# Point mutations in a minibinder against a TPM domain-containing protein

The target is a TPM domain-containing protein from Actinomycetota.

Target sequence: MAGELKPLRARQERQVGRAVHEAEESTGLQICVYLGPGGEDPRRHAEQLFVTRGLHERPAVLVLVAPDARQVEIVTAADARQRVTDADAQGVVTLMTQRFAAGDLIGGLLAGIAKIADAAGPGQGSGEELPDLLQG

Starting binder sequence: RKNGPAKILETYLITLEDGTKYVAYLIDSGGELKVVVRKVTPFSYLEAYTLKEFKEEFPNIKKIEKQ

All structures and effects described here are computed predictions, unconfirmed by experiment.

## T41Q

The T41Q mutant is compared with the starting design, which serves as the reference, and its predicted binding is far worse. In the reference, the backbone of binder loop residue Thr41 hydrogen bonds to target Arg43. Gln41 lacks this bond and only grazes target Asp86.

Nearby, binder Arg38 and Phe43 lose contacts with target Arg43, and binder Pro42 leaves target Asp86. The loop seems to settle differently, and new contacts from the binder's fourth strand to target Arg43 and Ala78 evidently do not compensate.

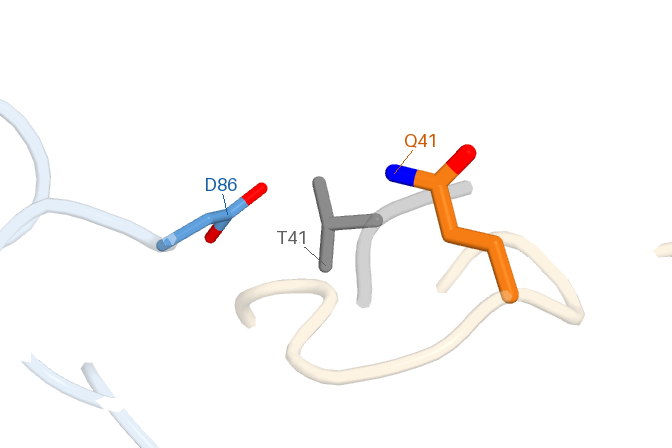
T41Q, with the old binder laid onto the new pose, the old side chain in gray, the new one in orange and target Asp86 in blue. Only one of the repeated predictions is pictured each time, with dashes for its possible hydrogen bonds; some don't hold up in repeat predictions, and the text doesn't count them.

## K34I

With K34I, predicted binding comes out much weaker than for the reference. Lys34, on the binder's third strand, forms a salt bridge with target Glu57. Isoleucine has no charge to offer the carboxylate and merely brushes target His56, while binder Ile27 also loses its packing against target Val51. The missing charge pair is the likeliest cause of the decline.

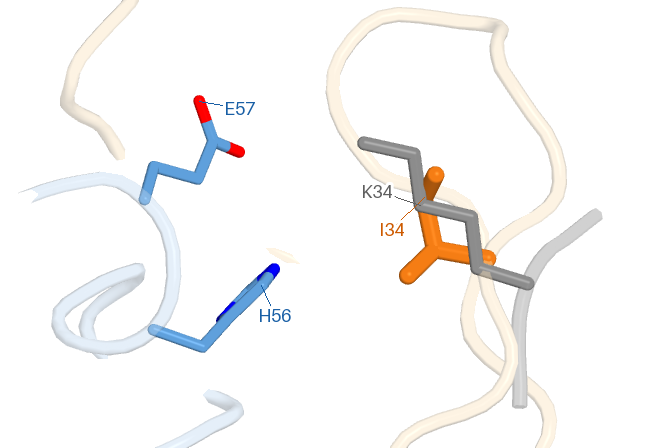
K34I beside target His56 and Glu57.

## V36Q

If V36Q were made, binding would be expected to suffer severely. Val36, also on the binder's third strand, rests against target Val51 and His56. The mutant cannot be placed on the target with confidence, so its contacts are unknown. A longer, polar amide plausibly fits poorly where a compact hydrocarbon side chain meets a valine and a histidine ring.

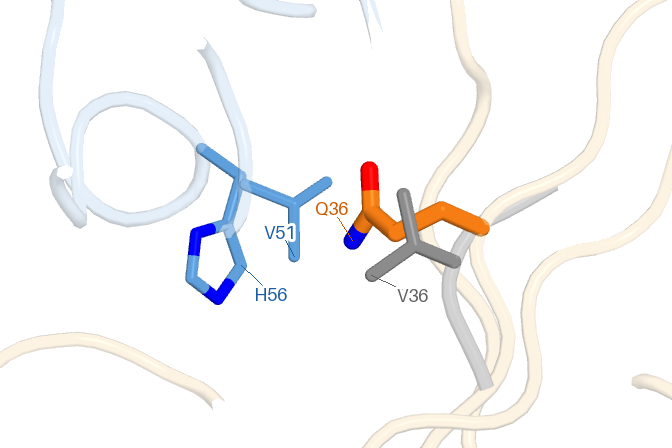
V36Q with target Val51 and His56.

## N3S

Computationally, the binder carrying N3S binds comparably to the reference. Asn3 lies in a loop near the binder's amino terminus, just within reach of target Gly54 and Arg58, and serine makes no persistent contact. Neither small polar residue appears to contribute much here, and the mutation is not carried forward.

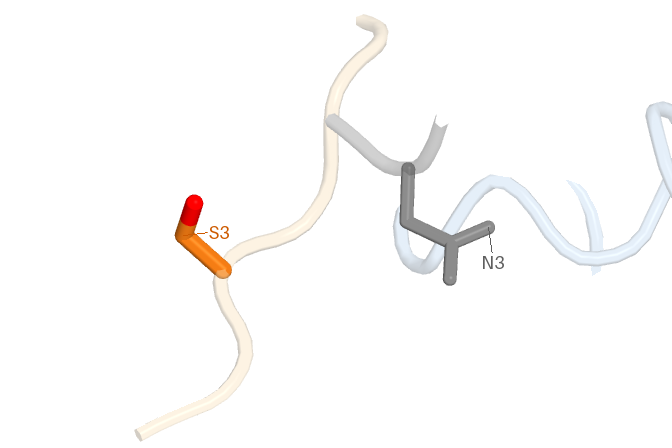
N3S, with the old binder laid onto the new pose and no target residue near enough to draw.

## Y25K

On this prediction, Y25K would make binding far weaker. Tyr25, on the binder's second strand, hydrogen bonds to target Glu47 and lies against both Glu47 and Gln48. No reliable arrangement of the complex emerges with lysine. Although lysine could in principle pair with the glutamate, its flexible chain probably cannot replace the broad ring, and its charge may be unwelcome near target Arg44.

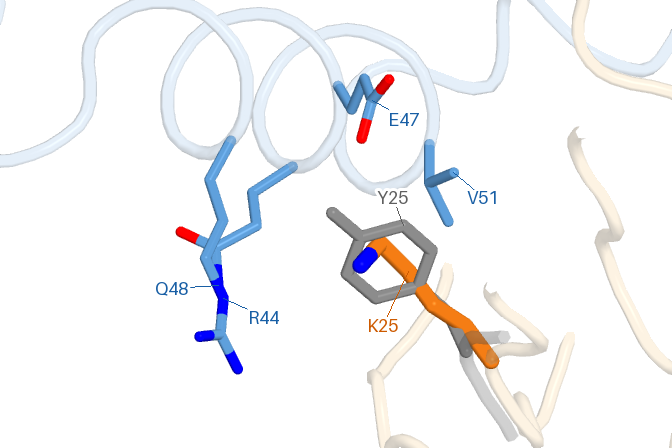
Y25K among target Arg44, Glu47, Gln48 and Val51.

## L46H

Set against the reference, the L46H mutant is predicted to bind far worse. Leu46, on the binder's fourth strand, nestles against target Glu47, Phe50 and Val75, while its backbone hydrogen bonds to that of target Thr76. The mutant has no dependable docked structure. A flat, polar imidazole is presumably a poor substitute for leucine on this largely nonpolar patch.

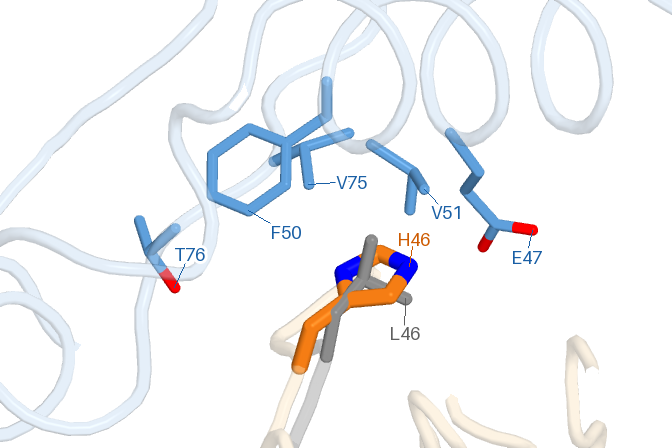
L46H with target Glu47, Phe50, Val51, Val75 and Thr76.

## I8Q

With I8Q, modelled binding comes out weaker than for the reference. Binder loop residue Ile8 covers Gln48, Val51 and Thr52 on a target helix, whereas glutamine keeps only the contact with Gln48. Elsewhere, binder Ala48 gains contact with target His56, and binder Phe43 and Gln67 lose hydrogen bonds to the target. Reduced nonpolar coverage of the helix is the simplest interpretation.

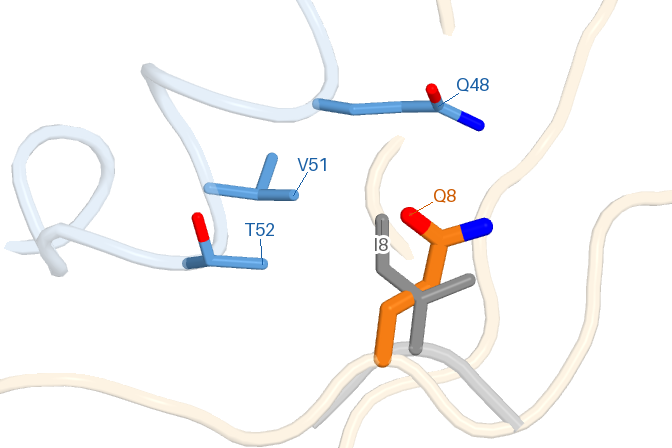
I8Q against target Gln48, Val51 and Thr52.

## A6L

If A6L were made, the prediction is that binding would improve. Binder loop residue Ala6 touches target Val51 and shares a backbone hydrogen bond with target Thr52. Leucine preserves that bond and packs against Thr52 instead of Val51. Binder Tyr25 also gains contact with target Arg44.

The larger nonpolar side chain may cover this end of the target helix more effectively. The gain comes despite the loss of hydrogen bonds from binder Phe43 and Gln67 to target Arg43 and Arg44, respectively, which suggests that neither is essential. The A6L mutant becomes the reference.

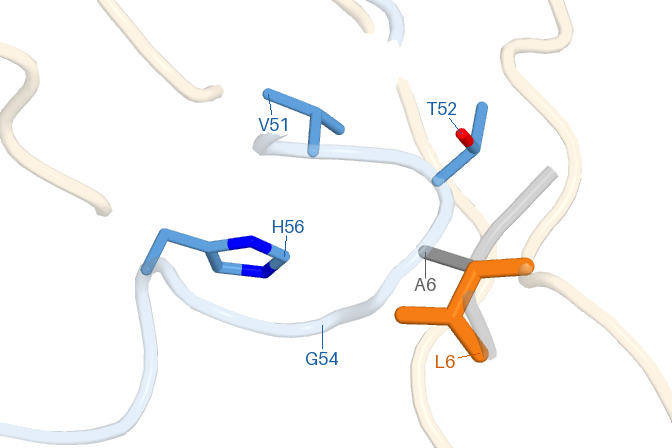
A6L near target Val51, Thr52, Gly54 and His56.

## R38K

Computationally, the binder carrying R38K binds much less favorably than the new reference. Arg38, on the binder's third strand, forms a salt bridge with target Glu47 but lies close to the like charges of target Arg43 and Arg44. Lysine keeps the salt bridge and the packing against Glu47, yet no longer packs against Arg43.

Target Arg43 also loses hydrogen bonds to binder Thr41 and Ser44 and gains one to binder Pro42. Positive charge alone thus seems insufficient, and the flat guanidinium group may help organize this polar cluster.

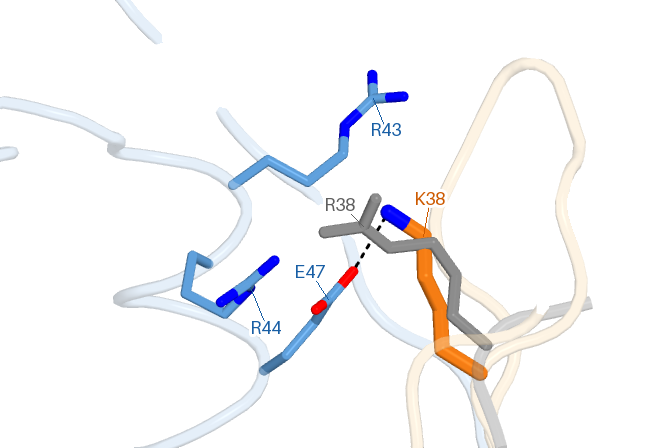
R38K with target Arg43, Arg44 and Glu47.

## L46I

On this prediction, L46I would weaken binding greatly. Binder Leu46 fits against target Glu47, Phe50 and Val75 and pairs with the backbone of target Thr76, but the isoleucine mutant yields no trustworthy placement. Since the two residues are isomers, hydrophobicity alone cannot be the requirement. Branching at the beta carbon may spoil the fit, so this result and that of L46H both point to the shape of leucine.

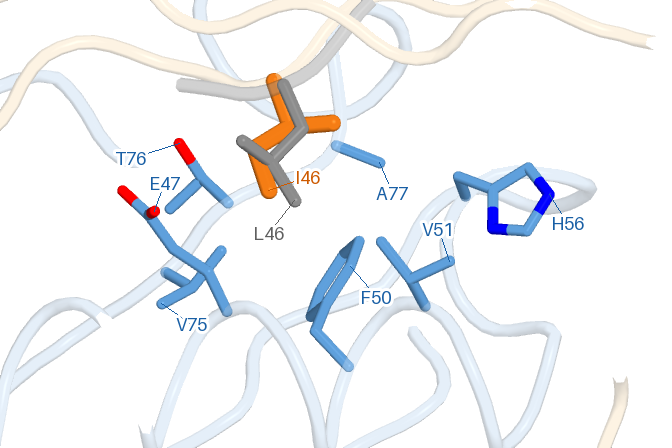
L46I amid target Glu47, Phe50, Val51, His56, Val75, Thr76 and Ala77.

## I27Y

Assessed against the reference, the I27Y mutant has far worse computed binding. Ile27, on the binder's second strand, contacts target Val51 and His56. Tyrosine stays against His56 and adds a hydrogen bond to it, but gives up Val51. Among several changes farther away, binder Tyr25 loses its packing against target Arg44. The bulky ring probably shifts how the binder sits, at a cost that an extra hydrogen bond does not repay.

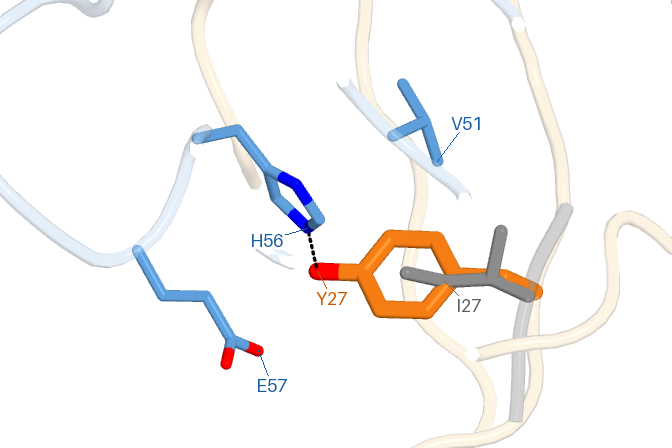
I27Y beside target Val51, His56 and Glu57.

## R38Y

With R38Y, predicted binding falls far below that of the reference. Binder Arg38 lies against target Arg43 and Glu47 and pairs its charge with the latter. With tyrosine, the position of the binder is too uncertain to assign contacts. A neutral ring would relieve any repulsion from target Arg43 and Arg44, but it offers neither the salt bridge nor the shape of arginine, and these apparently matter more.

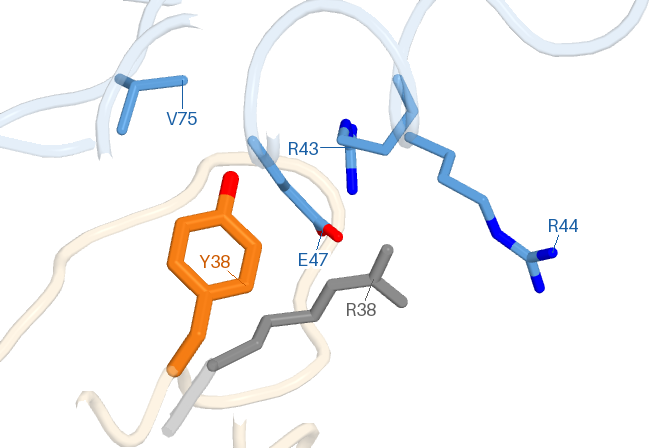
R38Y with target Arg43, Arg44, Glu47 and Val75.

## Y45M

If Y45M were made, binding would be expected to improve. Tyr45, on the binder's fourth strand, lies against target Ala77 and Arg81, whereas methionine contacts Ala78 and Arg81. Target Arg81 also gains packing from binder Val40 and a hydrogen bond to the backbone of binder Phe43.

In the adjoining binder loop, Pro42 leaves target Asp86 and hydrogen bonds to target Arg43, which loses its bonds to binder Thr41 and Ser44. The slimmer, flexible methionine may let this segment settle more closely around Arg81. The mutation is kept, making A6L/Y45M the reference.

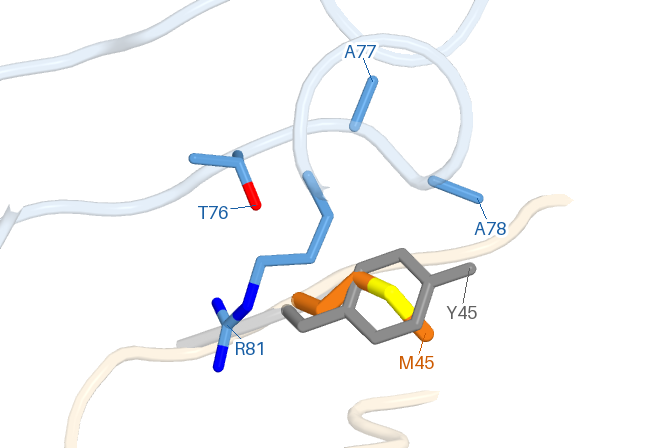
Y45M alongside target Thr76, Ala77, Ala78 and Arg81.

## I8L

Computationally, the binder carrying I8L binds very unfavorably compared with the A6L/Y45M reference. Like glutamine before it, leucine retains target Gln48 but loses Val51 and Thr52. The backbone bond between binder Leu6 and target Thr52 also disappears, as do the contacts of binder Ile27 and Phe43 with target His56 and Arg81, respectively. Both replacements lack the beta branch of isoleucine, which may be what seats this loop on the target helix.

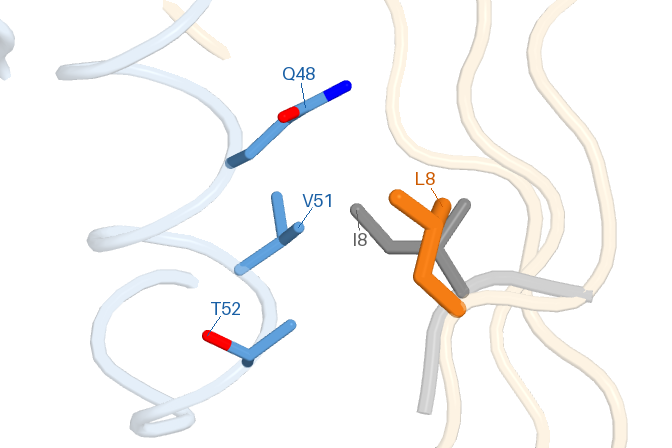
I8L against target Gln48, Val51 and Thr52.

## S44N

On this prediction, S44N would make binding much weaker. Ser44, on the binder's fourth strand, hydrogen bonds to target Glu47, packs against Glu47 and Val75, and pairs its backbone with target Ile74 and Thr76. The asparagine mutant gives no convincing bound structure. Where the two backbones approach so closely, there is probably little room for a larger side chain, even a polar one.

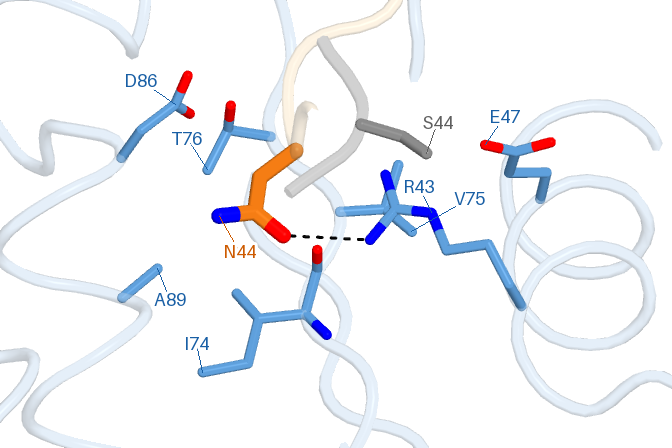
S44N among target Arg43, Glu47, Ile74, Val75, Thr76, Asp86 and Ala89.

## S29K

Compared with the reference, the S29K mutant is predicted to bind worse. Ser29, on the binder's second strand, hydrogen bonds to target Glu57. Lysine replaces this bond with a salt bridge, and the backbone of binder Ser44 gains a hydrogen bond to target Arg81. These contacts look favorable and do not explain the decline.

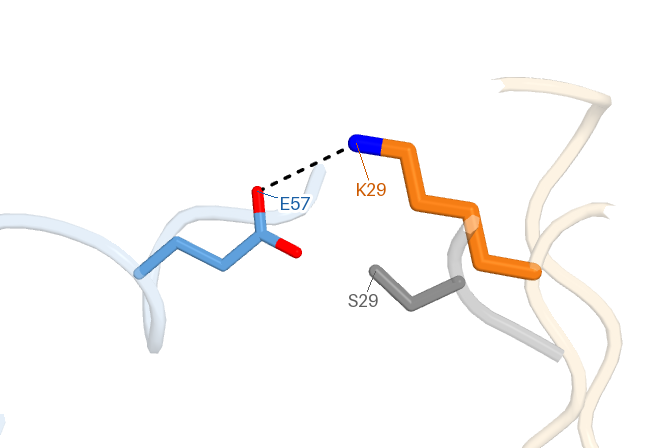
S29K with target Glu57.

## F43V

With F43V, computed binding comes out far weaker than for the reference. Binder loop residue Phe43 spreads across Asp86, Ala89, Gln90 and Val93 on a target helix, and its backbone bonds to target Arg81. Valine keeps Ala89 and Gln90 and picks up target Ile74, but loses Asp86, Val93 and the hydrogen bond. It seems too short to span the surface that the aromatic ring covers.

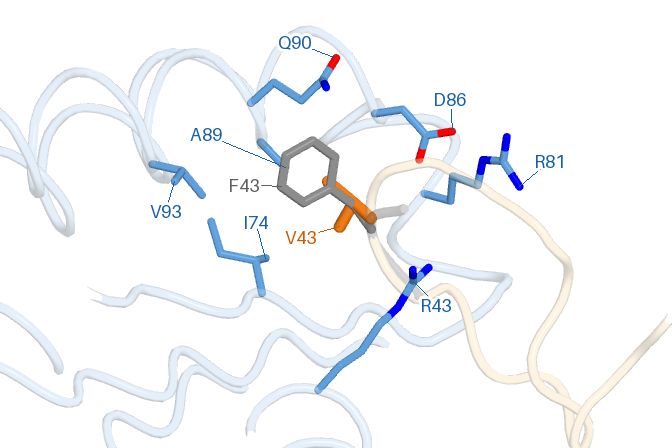
F43V with target Arg43, Ile74, Arg81, Asp86, Ala89, Gln90 and Val93.

## L46H in the A6L/Y45M background

If L46H were made in the present reference, binding would be expected to be severely compromised. Binder Leu46 still sits against target Glu47, Phe50 and Val75, and its backbone now pairs with target Ala78 as well as Thr76. Histidine again leaves the geometry of the complex unresolved. The preference for leucine therefore appears to belong to the local site and to persist through the accepted mutations.

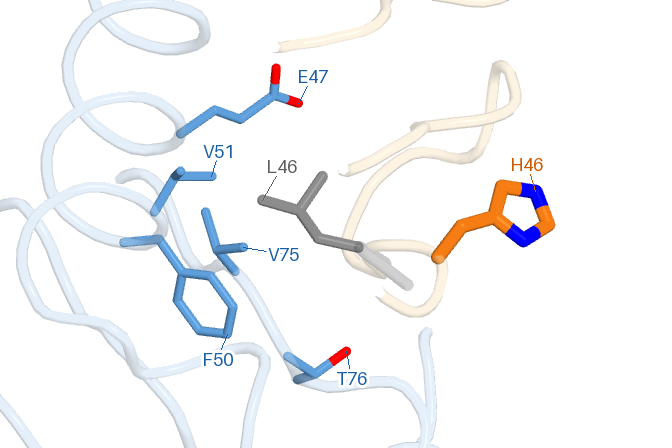
L46H beside target Glu47, Phe50, Val51, Val75 and Thr76.

## Q67V

Computationally, the binder carrying Q67V binds about as well as the reference. Gln67, the binder's carboxy-terminal residue, makes only glancing contact with target Arg44 in this background, and valine does the same. Such a peripheral position plausibly has little preference between polar and nonpolar side chains. The mutation is not kept.

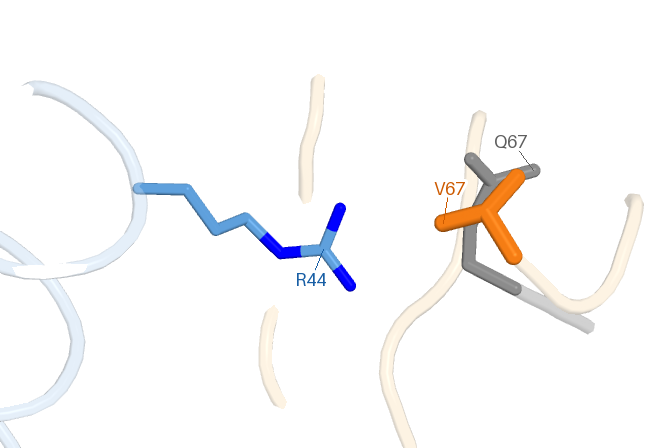
Q67V near target Arg44.

## The A6L/Y45M design

The best design overall carries A6L/Y45M. It is predicted to bind better than the starting design, and its interface is modelled with confidence.

Final binder sequence: RKNGPLKILETYLITLEDGTKYVAYLIDSGGELKVVVRKVTPFSMLEAYTLKEFKEEFPNIKKIEKQ

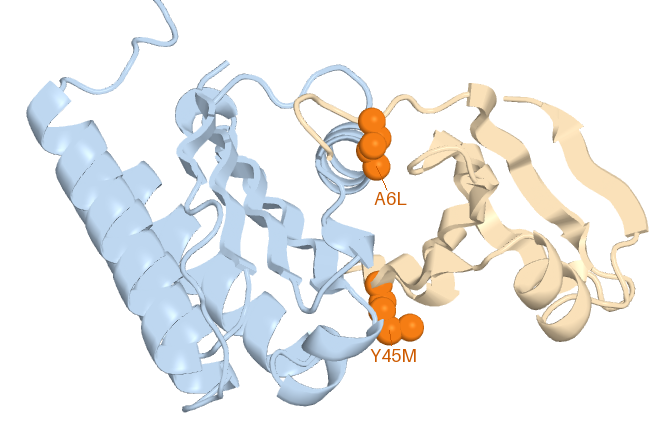
The whole final complex, with the target in pale blue, the binder in pale orange and the A6L/Y45M side chains as orange spheres.

## What this target wants from a binder

The predictions favor a binder strand that pairs its backbone with target Ile74, Thr76 and Ala78. On that strand they favor a small serine at position 44, a flexible methionine over tyrosine at 45 beside target Arg81, and leucine at 46 against target Phe50 and Val75. Just before the strand, the large ring of binder Phe43 covers the target helix from Asp86 to Val93.

Around target Val51, Thr52 and His56, the preference is for aliphatic side chains of particular shapes, supplied by binder Leu6, Ile8, Ile27 and Val36. Target Glu47 is best served by hydrogen bonds from binder Tyr25 and Ser44 and a salt bridge from binder Arg38. Near target Glu57, serine is favored over lysine at binder position 29. Lysine is favored over isoleucine at position 34 in the starting design, although its salt bridge is not among the final contacts. Binder positions 3 and 67 tolerate the one mutation tried at each.

The predictions argue against placing polar groups on the nonpolar patches, enlarging binder positions 27 or 44, and shrinking position 43. They also discourage treating similar residues as interchangeable at this interface: exchanging leucine and isoleucine at positions 8 or 46, or replacing arginine with lysine at 38, carries a large predicted cost.